# Reading side-chain changes in a flavodoxin minibinder

The starting design is a helical minibinder of 72 residues that rests its first and third helices against a loop-rich surface of flavodoxin from Exiguobacterium.

Target sequence: MKLLIGYVSMSGNTEDIANLIRHTWQDAGHDVSISDDLESLRIEQFAEYDAVILGTYTWGDGDVPYEAEDFVYDLEESSLNGLPCAAFGSGDTDYPKYCAAVDTVEQAFQTAGANILVPALKIEFDPDTDEKKEACLAFAHTFLQQLEALKKVQPRG

Starting binder sequence: SRRRIDAAMRELIRRLKKFEREQSQEKEDLKAAYREIGEEVAEELLEDPKDQEAFREEADAFFAQKLRRKFH

Structure prediction before any mutation:
């Protein structure tokens, strides 16, 4: 399958999550495209992929990153027509709105009519423990399971 | 104005990413370099001293969170 991972990272933490997912999907034999610049992505080209996942950090008072604000607005205003999607990101539990930007991306997917296949993945800092790595791998594997199940029940009558 | 500060923050983030791709990432060096880059952006993109001060405050908050996440 042809899969897209897009993300923005503040200090490499979201990047590390994205790379764990990318390697998991590549090891399963999928064609994975990855971008670290959300605003370089063309949302009208998302339909060329079997699935798209998006990653973001959260900063300030639960804010979407400056370098992703226009993209998230455009995503919210787009039409994804049931495209399989999910959101992920890194946060810091010392701040009261932990990973709120991830929820904002997930909501933009929902507003655009995407099919959210799995709950958003939220990791504190980088995935540097076995538990955090297992969460990243579980997210990646469960997403593929849900995506493969959809391909078996294709609505292309 | 808020739009000018937002534009300056976007340019700051762009320059920080370029800097980190090109440089060693020792904490003390990064802290000083981030502040220097921030001053360059303020002087180049903002003419109003009130905007410069608001930007510096927001940039300092961003630097603190960025360094905390990097060196956790």
């Amino acid at each position: 399958m042809k899969l897209l991972i897009g993300y923005v990272s503040m200090s490499g933490n979201t990047e590390d999550i994205a790379n764990l997912i990318r390697h998991t999907w590549q090891d399963a034999g999928h064609d994975v495209s990855i971008s670290d610049d959300l605003e370089s992505l063309r949302i009208e080209q998302f339909a060329e992929y079997d699935a798209v996942i998006l990653g973001t950090y959260t900063w300030g008072d639960g804010d979407v990153p400056y370098e992703a604000e226009d993209f998230v607005y455009d995503l919210e205003e787009s039409s994804l027509n049931g495209l399989p999607c999910a959101a992920f990101g890194s946060g810091d539990t010392d701040y009261p709105k932990y990973c709120a930007a991830v929820d904002t991306v997930e909501q933009a997917f929902q507003t655009a009519g995407a099919n959210i296949l799995v709950p958003a993945l939220k990791i504190e800092f980088d995935p540097d423990t076995d538990e955090k790595k297992e969460a990243c791998l579980a997210f990646a594997h469960t997403f593929l399971q849900q995506l493969e199940a959809l391909k078996k029940v294709q609505p292309r009558g | 104005s808020r739009r000018r500060i937002d534009a300056a923050m976007r340019e700051l983030i762009r320059r920080l990413k370029k800097f980190e791709r090109e440089q060693s990432q020792e904490k003390e060096d990064l802290k000083a370099a981030y502040r220097e880059i921030g001053e360059e952006v303020a002087e180049e993109l903002l003419e109003d001293p009130k905007d410069q001060e608001a930007f510096r405050e927001e940039a300092d908050a961003f630097f603190a969170q960025k360094l905390r996440r990097k060196f956790h």

Helix 1 of the binder covers target Tyr66 and nearby acidic residues. Helix 3 lies across target Trp59 and Met10 and reaches Asp92 and Asp94.

All structures and binding effects here are computed, not measured, and may be mistaken. Each trial makes one change to the template, the best design so far.

## 1. Lys66Trp

Binder Lys66, on helix 3, touches target Met10 and hydrogen-bonds to its backbone, while its own backbone bonds to target Ser11. With Lys66Trp in place, the binder is predicted to match the template, which stays.

Tryptophan lies against both residues without those bonds. Binder Lys17 gains a bond to the backbone of target Ser9, which may help offset losses elsewhere.

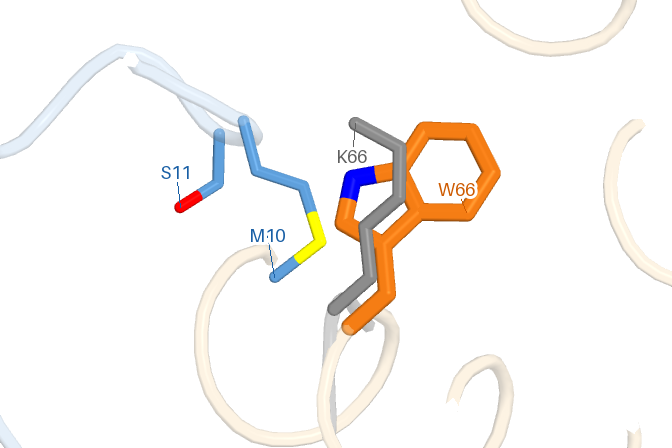
Lys66Trp beside target Met10 and Ser11, with the old side chain gray, the new one orange and target residues blue. The close-ups each come from a single predicted structure, whose polar contacts are dashed; the discussion ignores those that don't recur across predictions.

## 2. Lys18Glu

Binder Lys18, on helix 1, has no lasting contact with the target. Lys18Glu is expected to leave affinity intact and is not kept. Glutamate also finds no partner, probably explaining why the charge reversal is tolerated.

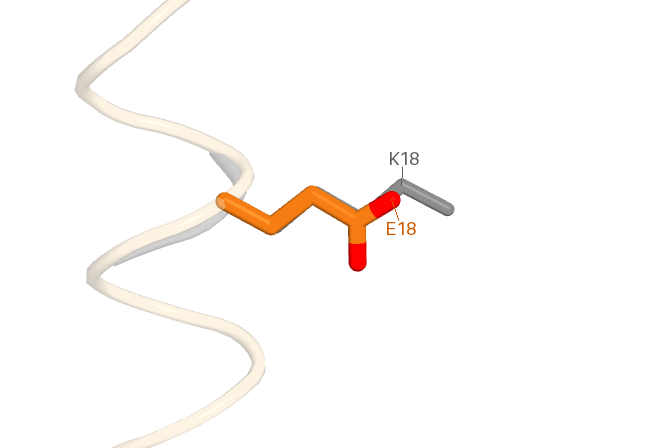
Lys18Glu, with no target residue near enough to draw.

## 3. Arg68Asn

Binder Arg68, on helix 3, forms salt bridges with target Asp92 and Asp94. Of the template and the Arg68Asn variant, the better predicted binder is the template.

The variant cannot be placed reliably on the target. Asparagine gives up both charge and nonpolar surface, and this trial cannot separate their effects.

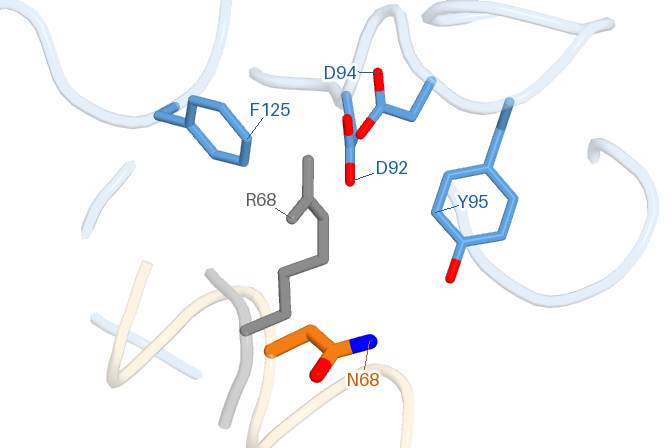
Arg68Asn with target Asp92, Asp94, Tyr95 and Phe125.

## 4. Arg10Ile

Binder Arg10, on helix 1, forms salt bridges with target Glu39 and Asp70, leans on Tyr66 and bonds to its backbone. For the Arg10Ile variant, computed affinity holds steady, and the template stays.

Isoleucine retains only the packing against target Tyr66. The polar contacts may add little, as is common where water competes for them.

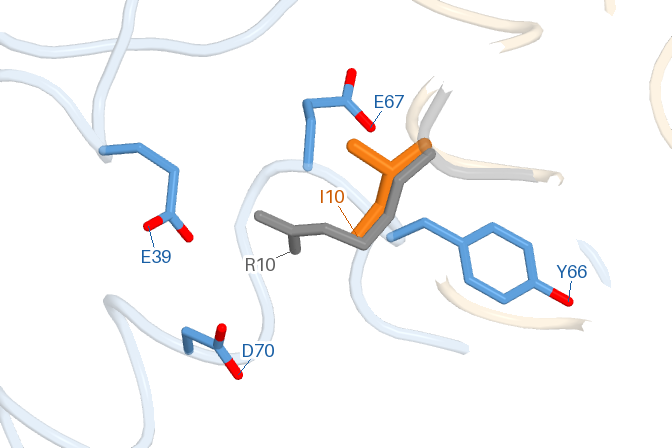
Arg10Ile with target Glu39, Tyr66, Glu67 and Asp70.

## 5. Phe62Leu

Binder Phe62, on helix 3, nestles against target Met10 and Trp59. The Phe62Leu variant is predicted to perform worse than the template. Its placement is uncertain, but leucine plausibly fills this nonpolar site less completely.

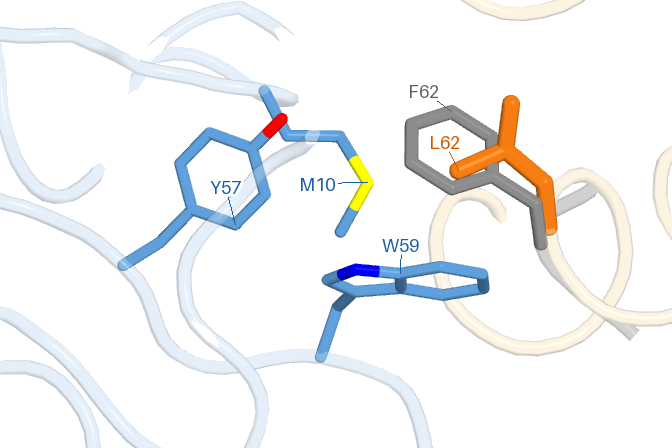
Phe62Leu with target Met10, Tyr57 and Trp59.

## 6. Phe62Lys

Lysine now replaces the same ring beside target Met10 and Trp59. The Phe62Lys variant is predicted to bind far less strongly. No dependable arrangement emerges, though burying a charge among nonpolar groups would likely be costly.

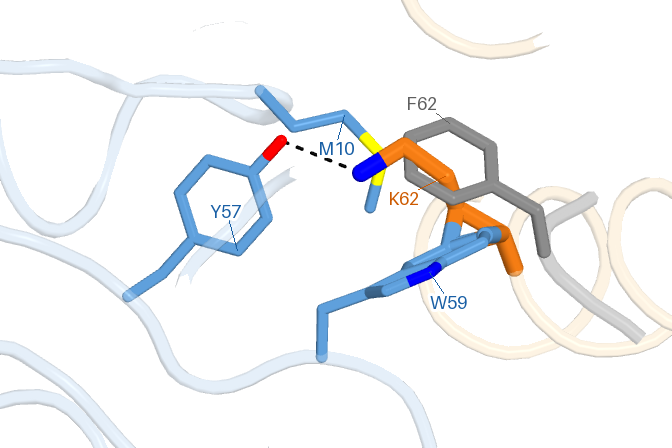
Phe62Lys with target Met10, Tyr57 and Trp59.

## 7. Phe62Met

Methionine offers a flexible chain where binder Phe62 meets target Met10 and Trp59. With Phe62Met in place, the modelled binder appears to underperform the template. The geometry is unresolved, but hydrophobicity alone seems insufficient here.

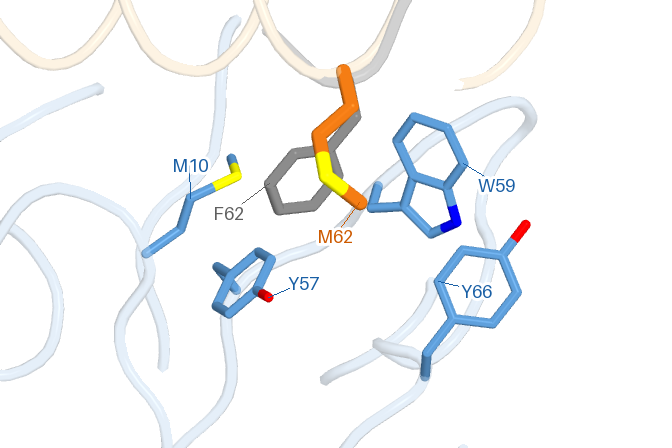
Phe62Met with target Met10, Tyr57, Trp59 and Tyr66.

## 8. Phe62Ile

Isoleucine puts a branched chain in place of the ring touching target Met10 and Trp59. Phe62Ile is expected to lower affinity sharply, so phenylalanine stays.

There is no trustworthy complex to inspect. Taken together, the replacements suggest that this site prefers a broad, flat aromatic face.

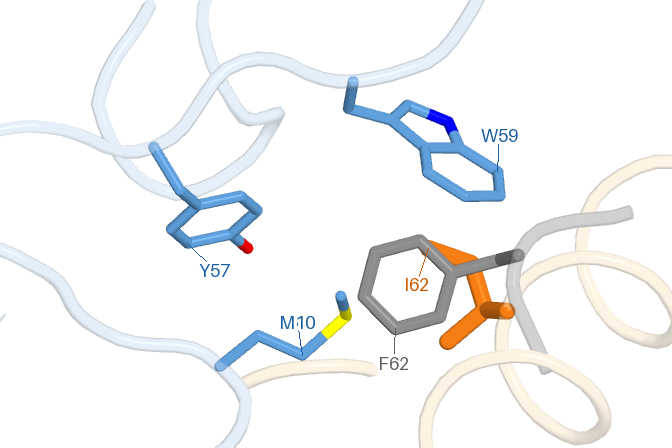
Phe62Ile with target Met10, Tyr57 and Trp59.

## 9. Met9Arg

Binder Met9, on helix 1, rests against target Tyr66. Between the template and the Met9Arg variant, the prediction favors the template by a wide margin. The variant's position is unclear, but a longer, charged side chain may fit this patch poorly.

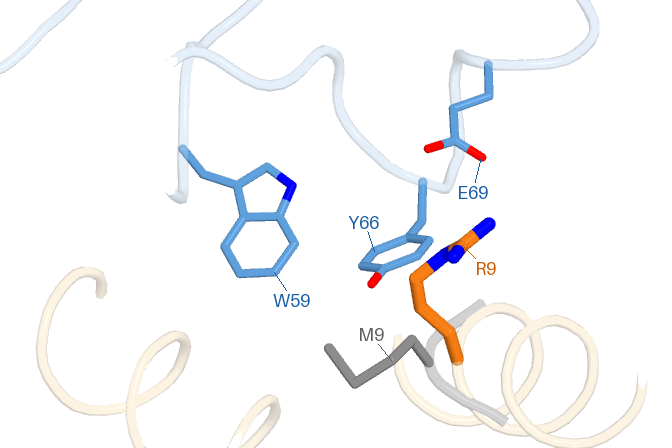
Met9Arg laid onto the earlier design's pose, with target Trp59, Tyr66 and Glu69.

## 10. Arg68Ile

Isoleucine replaces binder Arg68, the partner of target Asp92 and Asp94. The Arg68Ile variant is computed to perform on par with the template, which stays.

Isoleucine only grazes target Asp92, so the salt bridges seem dispensable. Asparagine's poorer showing may reflect its greater polarity or weaker preference for helices.

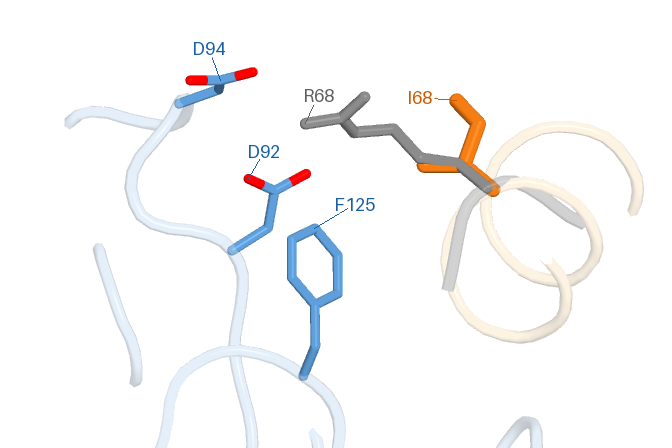
Arg68Ile with target Asp92, Asp94 and Phe125.

## 11. Lys66Leu

Leucine replaces binder Lys66, which contacts target Met10 and Ser11. The Lys66Leu variant is predicted to bind less strongly. It has no reliable placement, and losing lysine's side-chain bond cannot be the whole reason, since tryptophan loses it too.

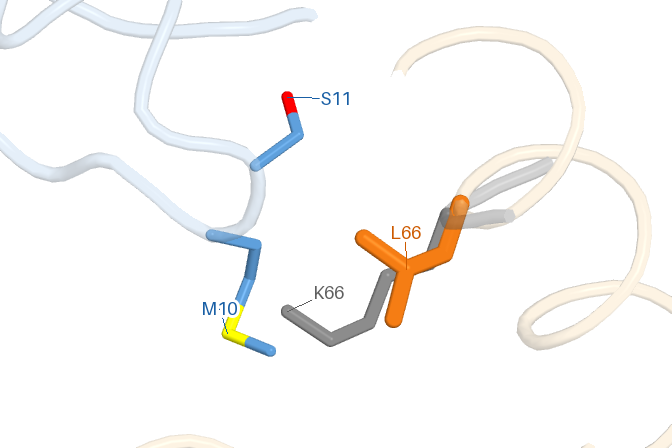
Lys66Leu with target Met10 and Ser11.

## 12. Glu20Tyr

Binder Glu20, on helix 1, just brushes target Met10. With Glu20Tyr in place, the binder is predicted to underperform the template. How the variant sits is uncertain, but the bulky ring may crowd this target loop.

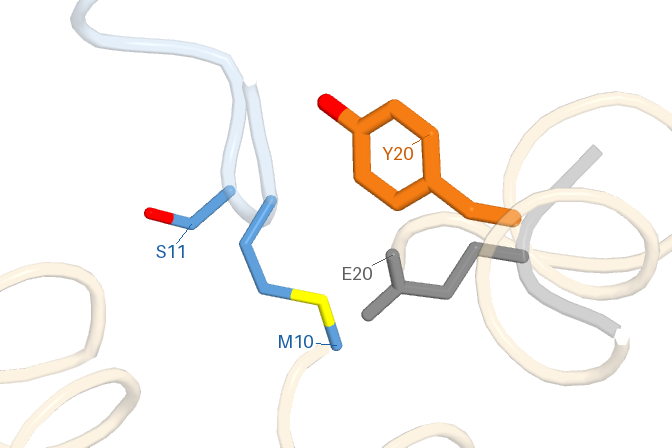
Glu20Tyr with target Met10 and Ser11.

## 13. Arg69Asp

Binder Arg69, on helix 3, touches target Met10, Gly91 and Phe125. It hydrogen-bonds to the backbone of target Thr58 and, through its own backbone, to Asn13. Arg69Asp is expected to raise affinity, and the variant becomes the template.

Aspartate keeps the Met10 contact and the backbone bond to Asn13, and adds side-chain bonds to target Ser11 and Asn13. A short carboxylate seems well suited to this loop's hydrogen-bond donors.

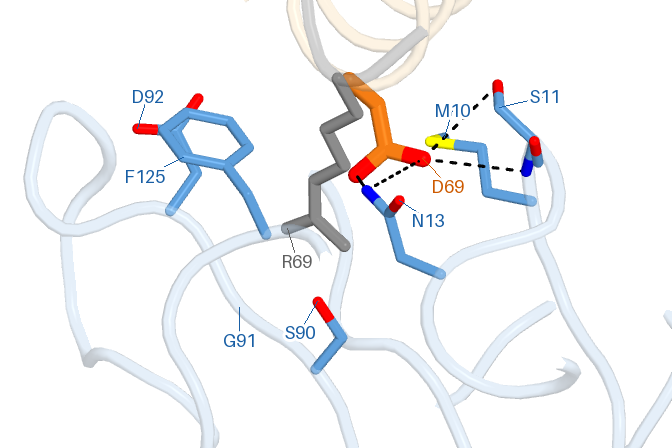
Arg69Asp with target residues including Met10, Ser11, Asn13, Gly91 and Phe125.

## 14. Lys66Leu with Asp69

In the new template, binder Lys66 still contacts target Met10 and Ser11. Of this template and its Lys66Leu variant, the better predicted binder is the template.

Leucine touches both residues without hydrogen bonds. Binder Gln65 and Asp69 lose contact with target Met10, and Asp69 sits near the like-charged target Asp92. These knock-on shifts may account for the loss.

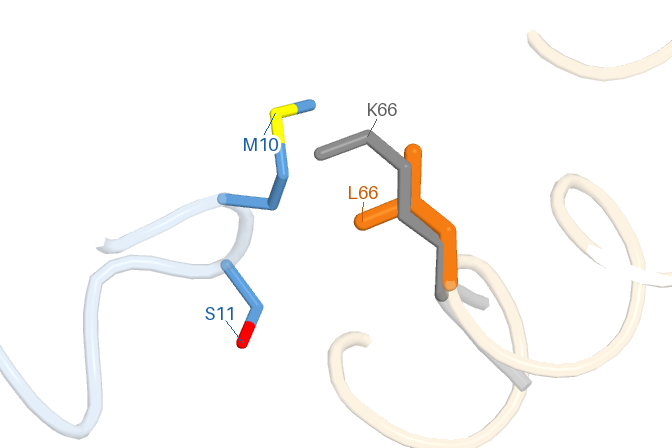
Lys66Leu beside target Met10 and Ser11.

## 15. Met9Trp

Tryptophan replaces binder Met9, which lies against target Tyr66. For the Met9Trp variant, predicted affinity declines.

The ring reaches target Trp59 as well as Tyr66, but binder Arg2, Asp6 and Arg10 each lose an interaction with that tyrosine. The larger side chain seems to gain contact at its neighbors' expense.

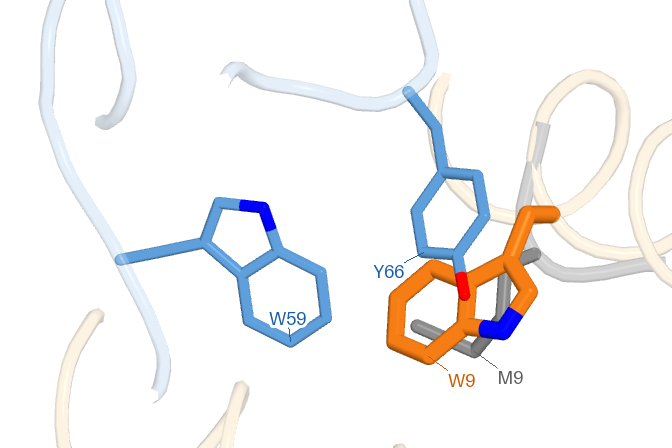
Met9Trp with target Trp59 and Tyr66.

## 16. Glu20Gln

Glutamine keeps the shape but removes the charge of binder Glu20, which skims target Met10. The Glu20Gln variant is predicted to perform far better than the template and replaces it.

Gln20 hydrogen-bonds to the backbone of target Met10. Binder Leu16 and Lys17 settle against that methionine as Gln65 leaves it, and binder Phe62 reaches target Tyr57. An amide can donate to a backbone carbonyl where a carboxylate cannot, which likely anchors helix 1.

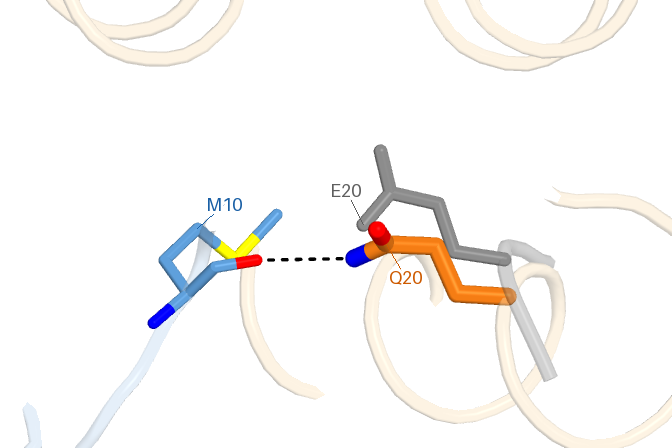
Glu20Gln with target Met10.

## 17. Gln20Ala

Alanine truncates binder Gln20, which bonds to the backbone of target Met10. The Gln20Ala variant is predicted to bind less strongly, so glutamine stays.

Alanine makes no stable target contact. Since it too is neutral, glutamine's benefit probably goes beyond removing a charge.

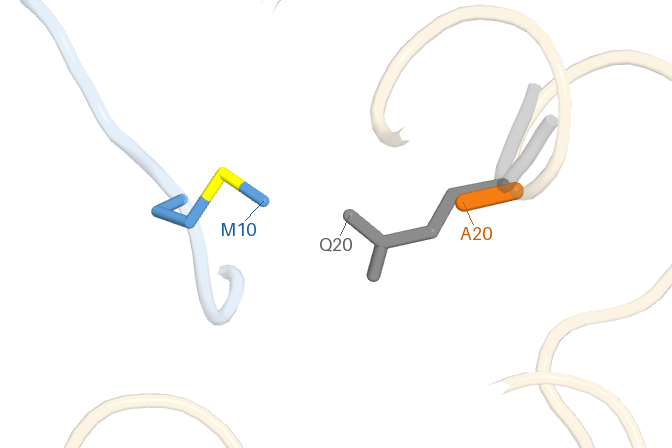
Gln20Ala with target Met10.

## 18. Leu16His

Binder Leu16, on helix 1, presses against target Met10. With Leu16His in place, the modelled binder falls far short of the template. Its contacts cannot be read with confidence, but a polar ring may disrupt this nonpolar packing.

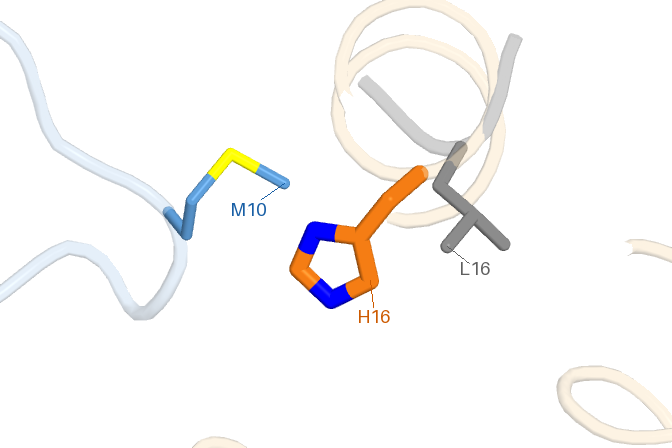
Leu16His with target Met10.

## 19. Asp6Arg

Binder Asp6, on helix 1, touches target Tyr66 and lies near the like-charged Glu69. Asp6Arg is expected to raise affinity and is carried forward.

Arginine keeps the tyrosine contact and forms salt bridges with target Glu69 and Asp70, probably turning repulsion into attraction.

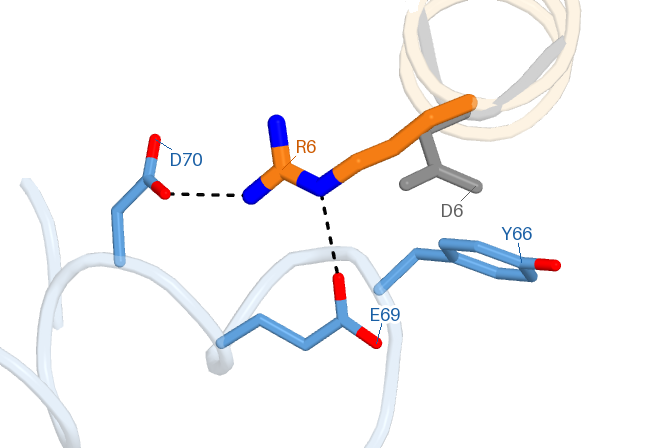
Asp6Arg with target Tyr66, Glu69 and Asp70.

## The resulting design

The best design combines Asp6Arg, Glu20Gln and Arg69Asp. It is predicted to bind far better than the start, with a confidently modelled interface.

Final binder sequence: SRRRIRAAMRELIRRLKKFQREQSQEKEDLKAAYREIGEEVAEELLEDPKDQEAFREEADAFFAQKLRDKFH

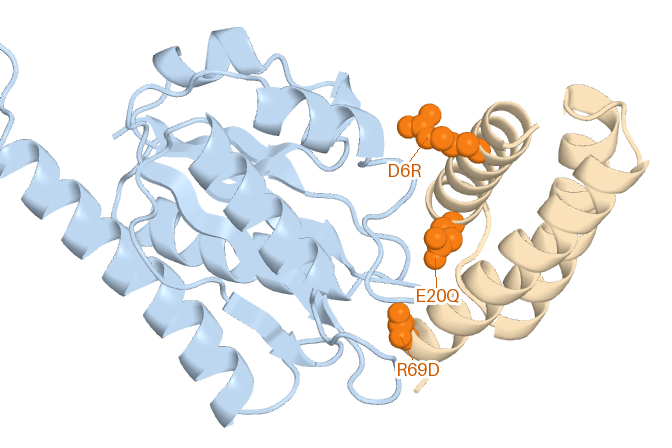
The whole final complex, with the target pale blue, the binder pale orange and side chains that differ from the start as orange spheres.

The predictions favor a nonpolar center, with binder Phe62 against target Met10, Tyr57 and Trp59, binder Leu16 against target Met10, and binder Met9 against target Tyr66.

Around that center, they favor an amide at binder position 20 to bond to the target backbone, and a positive charge at 6 facing target Glu69 and Asp70. Aspartate is preferred to arginine at binder position 69, although its side-chain bonds are absent from the final model, so the reason remains tentative. Binder positions 10 and 68 each tolerate isoleucine, and 18 tolerates charge reversal.

In the binder, the predictions argue against aliphatic or charged replacements at 62, arginine or tryptophan at 9, histidine at 16, glutamate, tyrosine or alanine at 20, leucine at 66 and asparagine at 68.